Engineer: The target is a GNAT family N-acetyltransferase from Alphaproteobacteria, or one domain of it. The site is largely helical and rich in acidic side chains.

Target sequence: MRIEQAIAIAKHDEHRLVRFMERRSRFLDGLDWDALPEQTAREASMLDDLLDADLAESASYVTWLEGCVAMGVEDIVGVVRFEPGPRPWQLAWVTL

Starting antibody Fv: VH: EVQLVESGGGLVKPGGSLRLSCAASGFDFGFPYMHWVRQTPEKRLEWVATINYVGDKIYFPDSVKGRFTISRDNAKNSLYLQMNSLRAEDTAVYYCARKNFYLEDGTVKYMDVWGQGTTVTVSS VL: DIVMTQTPLSLSVTPGQPASISCKSSQRLRDRYSYGRVNWYLQKPGQSPQLLIYYISDRASGVPDRFSGSGSGTDFTLKISRVEAEDVGVYYCMQRGEYPLTFGGGTKVEIK

Modelled complex:
Amino acid sequence: MRIEQAIAIAKHDEHRLVRFMERRSRFLDGLDWDALPEQTAREASMLDDLLDADLAESASYVTWLEGCVAMGVEDIVGVVRFEPGPRPWQLAWVTL
Amino acid sequence: EVQLVESGGGLVKPGGSLRLSCAASGFDFGFPYMHWVRQTPEKRLEWVATINYVGDKIYFPDSVKGRFTISRDNAKNSLYLQMNSLRAEDTAVYYCARKNFYLEDGTVKYMDVWGQGTTVTVSS
Amino acid sequence: DIVMTQTPLSLSVTPGQPASISCKSSQRLRDRYSYGRVNWYLQKPGQSPQLLIYYISDRASGVPDRFSGSGSGTDFTLKISRVEAEDVGVYYCMQRGEYPLTFGGGTKVEIK
């Protein structure tokens, strides 16, 4: 895969996560946290923390790919896709 | 095996400087947030610094802000703490610790792996 | 800054008996950024701290099920259902809901 194509895909995934996080953030900020049942409050906060971590790692991946271009890399084996939830670690960029 | 090893501790006079290093192995160092945490002679744990995966978000408590600098070199799997204008109250065992990365196991933990520590003594 | 206050400061426990450690925060940890973001660490003699519990109640990998965490708001508890010799050390709670990250003062657990 051309690395420019991989960067475009990775940026698309990051932008999708940003939009998803913005909608979720507005919803969570509108909640009366003092009135939530304890388990509901825990689950909502945990989900927000997981999404924030996923967004942060998506941004790290884009930055890493851009650093590879600066070092002269033209092709990579494949691109990591970022969707909500955990992903298997099968990345050529880990080994570049 | 995931491992962190600190170095660079020693005896220094008040007002002096010291640079700590943390060498990482067994994980993808380019992803985790990294932390410095110190343990005082009274056995209190104090958070000292945090740096994100690329170094563009950096956090310090007021007690060290302006005196300490944190950096990372992902190509060398290394984390650094530059400590300037050292004071007696900076005497501690300094640990590096990582936040795990979410892709590793689908969880978010803080300081799930700690190094063995390096001792800094600030004394006249 | 959020102060985390641990009680007791020390415990002397007969082997096989339960132990309970309290951690209280100076502010309610009850917004989207802070809820559930309390961890517990054990520092065994001569070792660095190790993660026991995250998200108030989730055990880290390899932690025996005799360790359990609970709490909400300002009050958090670590329980050991049956204390064993290997459980000796200093236990610390930590909040990571907001900066500065803050630890409790520690609870030393000993076998009597």

Analyst: Every structure and outcome here is computed, not measured. Numbering is sequential along each chain, and residues without a heavy-chain or light-chain label are the target's. Each mutant is compared with the parent, the best design so far.

Engineer: Light-chain Arg96, in CDR-L3, forms a salt bridge with Asp49. Briefly, how does Arg96Tyr change binding?

Analyst: Predicted binding is about the same, and the parent stays. Tyrosine only grazes Asp49, and light-chain Arg37 stops packing there but keeps its own salt bridge, which may cushion the loss.

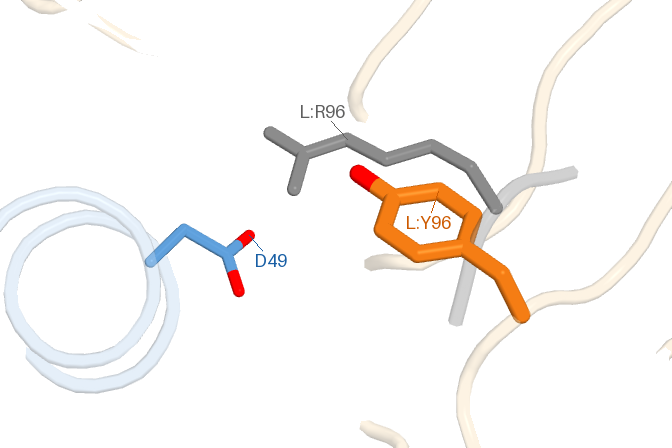
Light-chain Arg96Tyr beside Asp49, with the old side chain gray, the new one orange and the target blue. Here and below, any dashes link polar atoms that lie close in one sampled model; the text goes by what most predictions agree on, which may be fewer bonds.

Engineer: Heavy-chain Tyr102 grazes Glu57. Light-chain Arg30 pairs with Asp34 and Glu38, while light-chain Tyr35 hydrogen-bonds to Glu38 and lies against Ala41 and Arg42. Could Tyr102Thr + Arg30Lys + Tyr35Arg cost some grip?

Analyst: Yes, the predicted grip loosens. No reliable pose emerges, so the contacts cannot say which replacement is responsible.

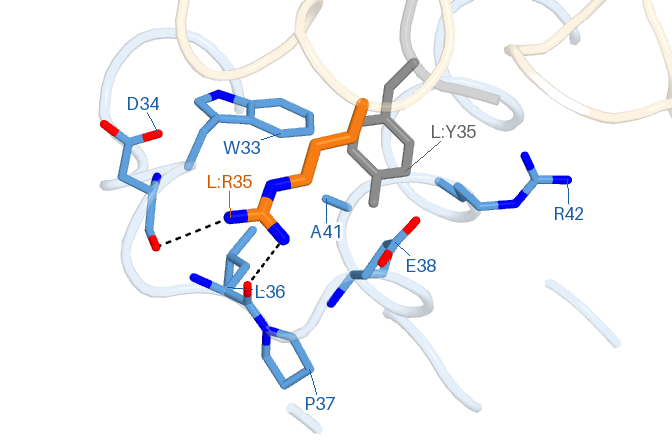
Light-chain Tyr35Arg with Glu38, Ala41 and Arg42.

Engineer: Heavy-chain Lys99, in CDR-H3, has no steady target contact, and light-chain Asp31, in CDR-L1, brushes Trp33. How does Lys99Thr + Asp31Asn affect the favourability of binding?

Analyst: It is predicted to go up, making this the parent. Neither new residue adds contacts, but the pose shifts. Heavy-chain Pro32, Phe101 and Val108 now meet Ala56, Asp49 and Met46 respectively, while some contacts disappear, including heavy-chain Phe31 against Glu57. The benefit looks indirect and cannot be assigned to either replacement.

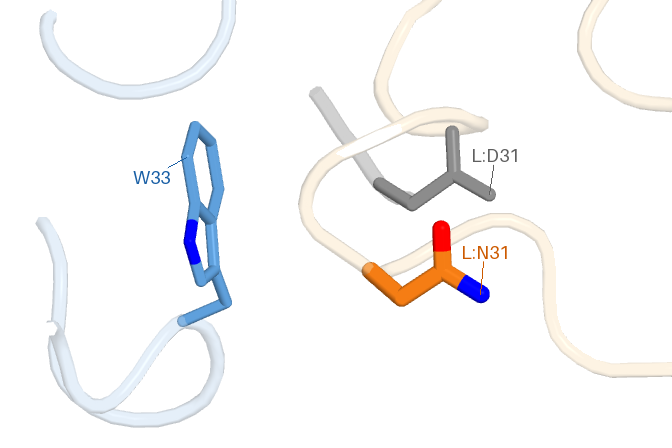
Light-chain Asp31Asn beside Trp33.

Engineer: Heavy-chain Phe101, in CDR-H3, now rests on Asp49. What happens to binding in the Phe101Tyr mutant?

Analyst: It is expected to go down. Tyrosine reaches Leu50 and Ala53 as well as Asp49, but heavy-chain Pro32 leaves Ala56. The added hydroxyl may be awkward to accommodate here.

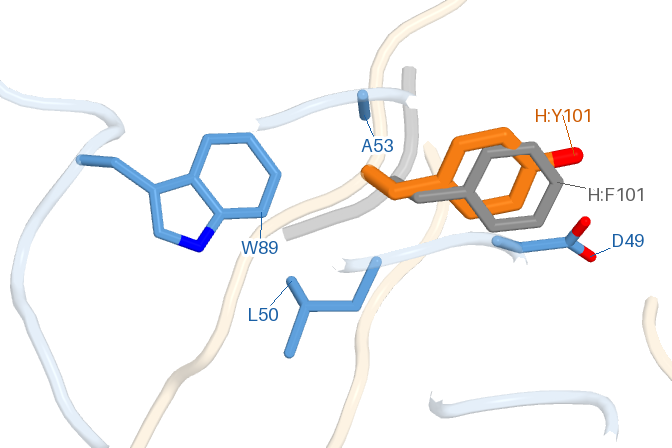
Heavy-chain Phe101Tyr with Asp49, Leu50 and Ala53.

Engineer: Heavy-chain Glu104, in CDR-H3, makes no lasting target contact, and light-chain Arg96 still pairs with Asp49. True or false: Glu104Leu + Arg96Tyr would cost some binding.

Analyst: True, the predicted loss is large, with no dependable pose. The light-chain replacement alone is neutral in the starting design, so suspicion falls on the leucine or the combination, although the parent differs too.

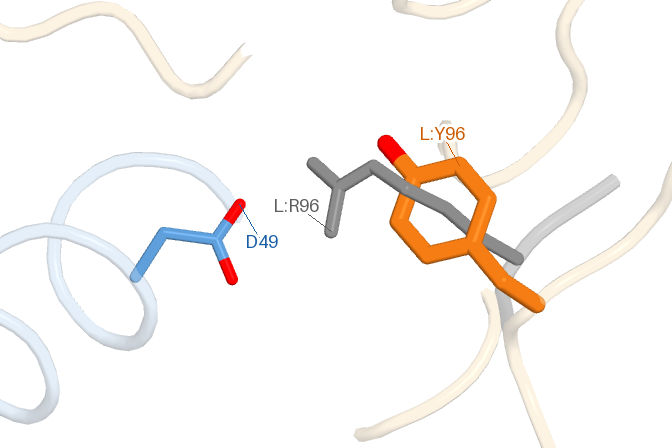
Light-chain Arg96Tyr beside Asp49.

Engineer: In CDR-L1, light-chain Tyr33 hydrogen-bonds to Asp29, and light-chain Tyr35 contacts Trp33, Glu38, Ala41, Arg42 and Ser45. Light-chain Arg37 bonds to the Ser45 backbone and pairs with Asp49. Would dropping Tyr33Asn + Tyr35Ala + Arg37Lys from the panel mean missing a better binder?

Analyst: Yes, keep it; it is predicted to bind better and becomes the parent. Asparagine only brushes Ser45. Alanine retains the Ala41 contact and the backbone hydrogen bond to Ser45, while lysine lies against Ser45 and preserves the salt bridge. Heavy-chain Phe101 also gains Ala53. Smaller side chains may seat the loop better, but their separate effects are unknown.

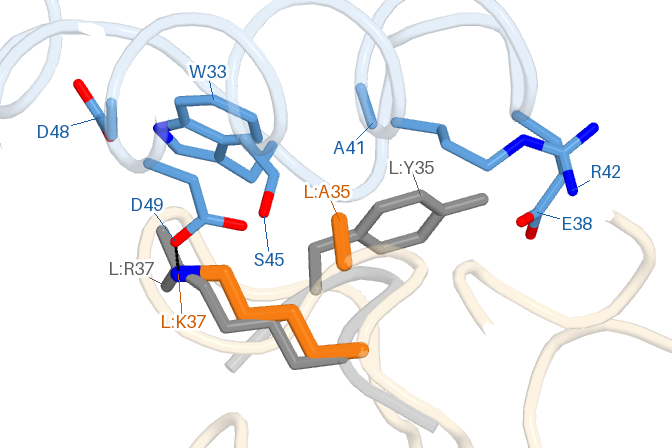
Light-chain Tyr35Ala + Arg37Lys with Ala41, Ser45 and Asp49.

Engineer: Heavy-chain Val54, in CDR-H2, just reaches Ala59. How does Val54Tyr change binding?

Analyst: It boosts predicted binding and is carried forward. Tyrosine lies against Leu55 and Ala59 and hydrogen-bonds to Glu14, though heavy-chain Phe29 loses Tyr61. The ring probably covers nonpolar surface beyond valine's reach while bringing its hydroxyl to the carboxylate.

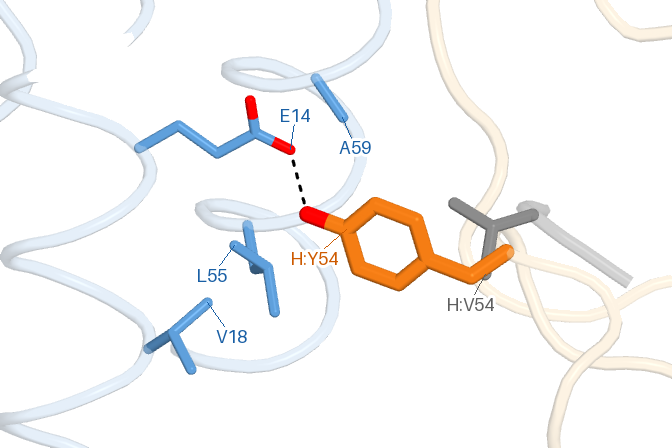
Heavy-chain Val54Tyr with Glu14, Leu55 and Ala59.

Engineer: Light-chain Ile56, in CDR-L2, leans on Arg42. Could Ile56Leu weaken the grip?

Analyst: Yes, the modelled grip loosens sharply. Leucine scarcely meets Arg42, although light-chain Asp58 gains a salt bridge there and light-chain Ser72 meets Glu38. Isoleucine branches closer to the backbone, which may put its bulk where Arg42 can use it.

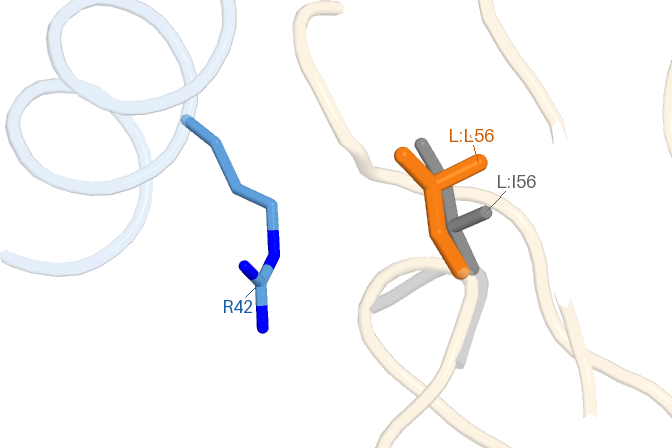
Light-chain Ile56Leu beside Arg42.

Engineer: Heavy-chain Tyr53, in CDR-H2, covers Ala56, Ala59 and Ser60. What happens with Tyr53Val?

Analyst: Predicted binding falls steeply. Valine keeps only Ala56, and the same light-chain Asp58 and Ser72 contacts appear without compensating. These small helix residues probably need a broad ring to cover them.

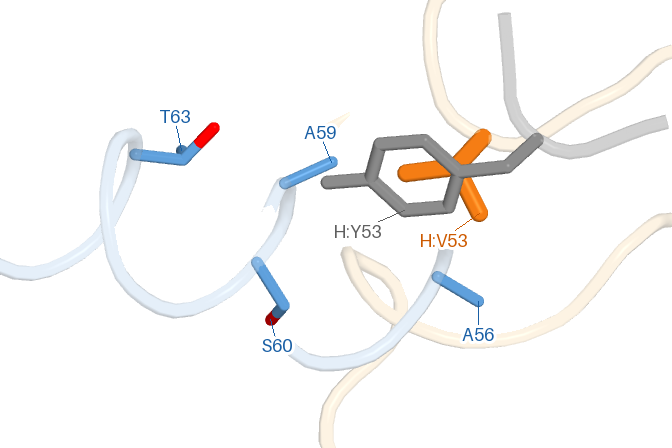
Heavy-chain Tyr53Val with Ala56, Ala59 and Ser60.

Engineer: Heavy-chain Phe101 sits against Asp49 and Ala53. True or false: Phe101Leu would cost some binding.

Analyst: True, much of the predicted binding is lost, and the pose is uncertain. Since tyrosine also falls short, this position seems to prefer a flat ring without a polar tip.

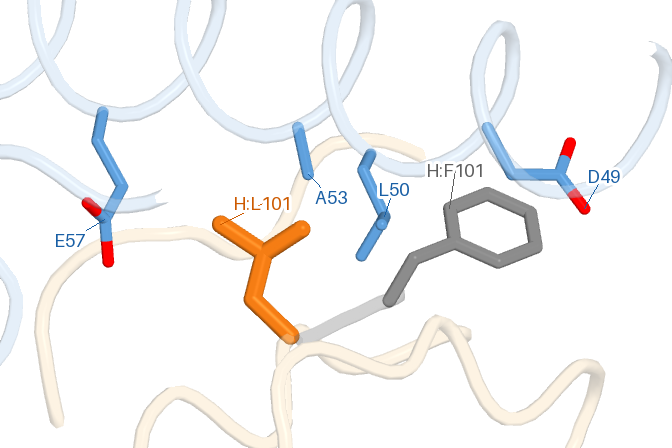
Heavy-chain Phe101Leu with Asp49 and Ala53.

Engineer: Heavy-chain Gly30 skims Ala53, Ala56, Glu57 and Ser60, and light-chain Asn31 brushes Trp33. Light-chain Arg32 pairs with Asp29 and Asp48, hydrogen-bonds to Ser25 and lies against Leu28 and Trp33. Would skipping Gly30Asn + Asn31Asp + Arg32Ser mean missing a better binder?

Analyst: No, drop it; predicted binding declines greatly, with no trustworthy pose. Serine has neither arginine's reach nor its charge, a plausible cause, though the other replacements may contribute.

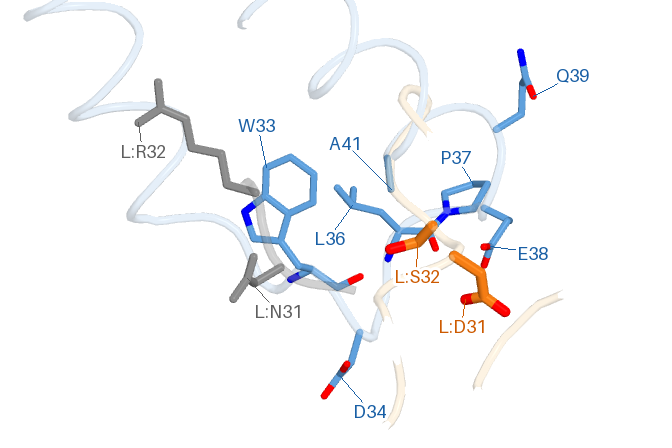
Light-chain Asn31Asp + Arg32Ser laid onto the parent's pose, with Trp33, Asp34 and Glu38.

Engineer: Heavy-chain Pro32, in CDR-H1, nestles against Asp52, Ala53 and Ala56. How does Pro32Met change binding?

Analyst: It severely erodes predicted binding, leaving no clear pose. Compact, rigid proline may shape the loop to the helix in a way that long, flexible methionine cannot.

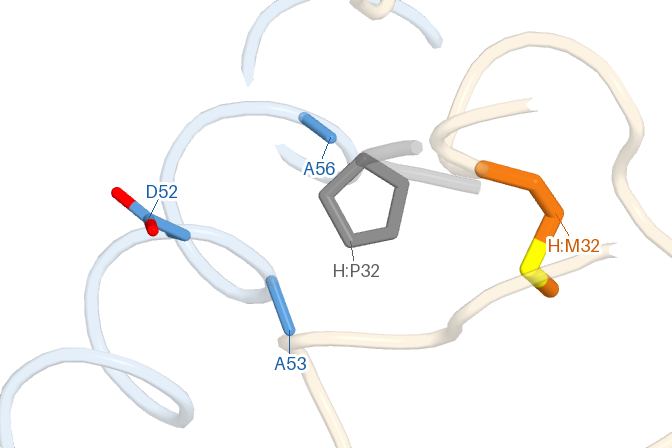
Heavy-chain Pro32Met laid onto the parent's pose, with Asp52, Ala53 and Ala56.

Engineer: Neighbouring heavy-chain Tyr33 rests on Asp52 and hydrogen-bonds to it. Could Tyr33Asn cost some grip?

Analyst: Yes, the computed grip is far weaker, and the pose is unresolved. Asparagine can donate a hydrogen bond too, but is probably too short to reproduce this one and lacks the ring for packing.

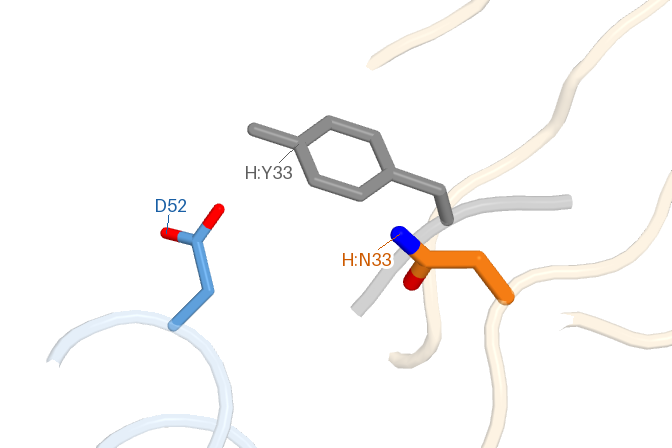
Heavy-chain Tyr33Asn beside Asp52.

Engineer: Heavy-chain Gly30 skims the helix around Glu57, and heavy-chain Tyr53 covers Ala56, Ala59 and Ser60. How does Gly30Ile + Tyr53Lys affect the favourability of binding?

Analyst: It drops sharply in the prediction. Isoleucine meets Glu57, while lysine keeps Ala56 and Ser60 but misses Ala59. Heavy-chain Pro32 loses Ala56, and heavy-chain Tyr33 loses Asp52. Added bulk in CDR-H1, the missing ring, or both may unseat these neighbours.

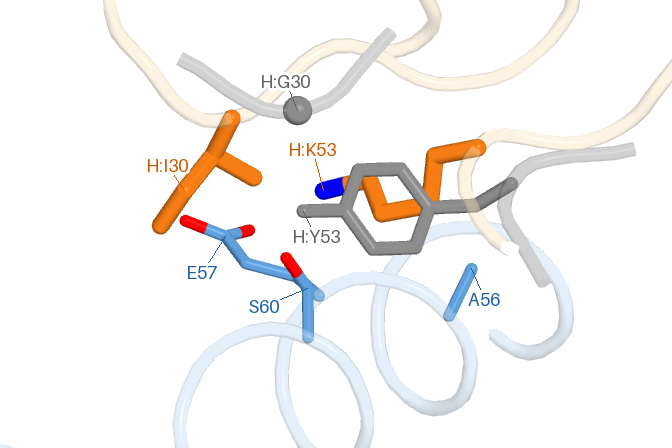
Heavy-chain Gly30Ile + Tyr53Lys with Ala56, Glu57 and Ser60, the parent laid onto the new pose.

Engineer: Heavy-chain Asn100, in CDR-H3, lightly touches Ala53. What happens with Asn100Gly?

Analyst: Binding is expected to go down. Glycine makes no steady target contact. So small a contact change explains little, but glycine might make the loop too flexible.

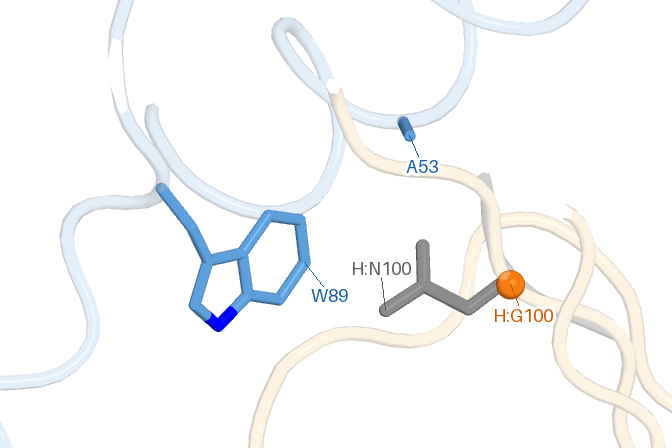
Heavy-chain Asn100Gly with Ala53 and Trp89.

Engineer: In the same loop, heavy-chain Tyr102 now grazes Leu50. True or false: Tyr102Glu would cost some binding.

Analyst: False; predicted binding is about the same, and the parent stays. Glutamate also just grazes Leu50, suggesting that this position contributes little directly.

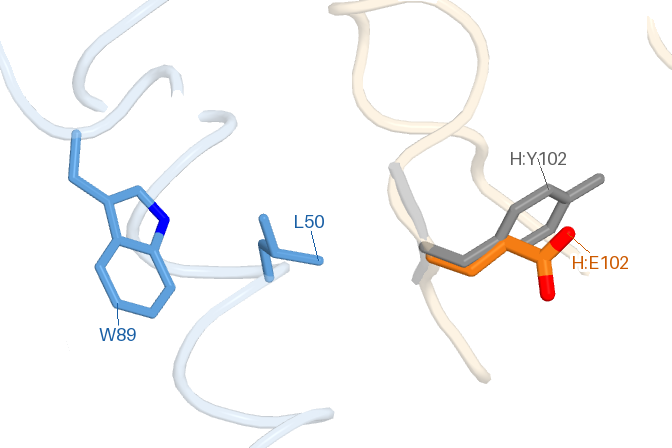
Heavy-chain Tyr102Glu with Leu50 and Trp89.

Engineer: Heavy-chain Tyr53 covers Ala56, Ala59 and Ser60, heavy-chain Phe101 meets Asp49 and Ala53, and heavy-chain Tyr102 brushes Leu50. Would omitting Tyr53Lys + Phe101Tyr + Tyr102Phe mean missing a better binder?

Analyst: No, predicted binding is far worse, without a credible pose. The first two replacements each appear in other weaker mutants, but their shares here cannot be separated.

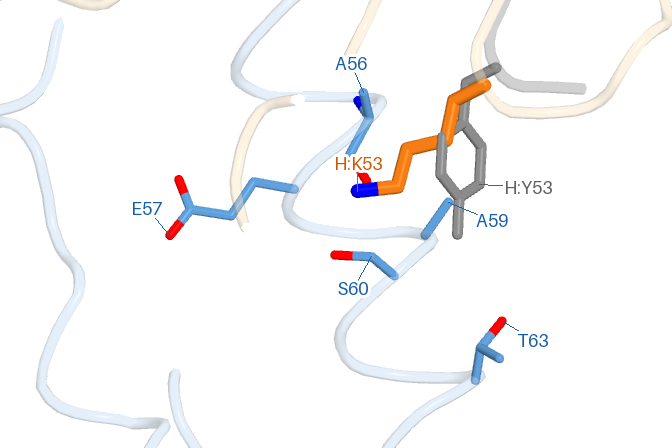
Heavy-chain Tyr53Lys laid onto the parent's pose, with Ala56, Ala59 and Ser60.

Engineer: Which design ranks highest overall?

Analyst: The one carrying heavy-chain Val54Tyr + Lys99Thr and light-chain Asp31Asn + Tyr33Asn + Tyr35Ala + Arg37Lys. Its predicted binding is far better than the starting design's, with moderate confidence in the interface.

Its sequence: VH: EVQLVESGGGLVKPGGSLRLSCAASGFDFGFPYMHWVRQTPEKRLEWVATINYYGDKIYFPDSVKGRFTISRDNAKNSLYLQMNSLRAEDTAVYYCARTNFYLEDGTVKYMDVWGQGTTVTVSS VL: DIVMTQTPLSLSVTPGQPASISCKSSQRLRNRNSAGKVNWYLQKPGQSPQLLIYYISDRASGVPDRFSGSGSGTDFTLKISRVEAEDVGVYYCMQRGEYPLTFGGGTKVEIK

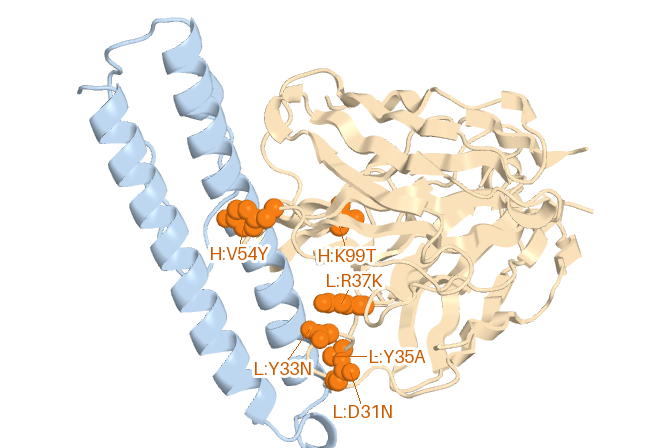
The whole complex, target pale blue and binder pale orange, with side chains that differ from the start as orange spheres.

Engineer: What does this target want from a binder?

Analyst: The predictions favor rings along the helix from Asp49 to Ser60: heavy-chain Tyr53 over small residues, heavy-chain Phe101 without a hydroxyl, and compact heavy-chain Pro32. Heavy-chain Tyr33 and Tyr54 combine packing with hydrogen bonds to Asp52 and Glu14 respectively.

The favored design also meets acidic residues with positive charge: light-chain Arg32 at Asp29 and Asp48, and light-chain Lys37 and Arg96 at Asp49, though the last is replaceable in the starting design. Light-chain Ile56 suits Arg42, and smaller side chains at light-chain positions 33, 35 and 37 are favored as a set.

Heavy-chain position 102 appears to have some latitude. The predictions argue against shrinking the contacting aromatics, putting glycine at heavy-chain position 100, or assuming that a swap as modest as isoleucine to leucine is harmless.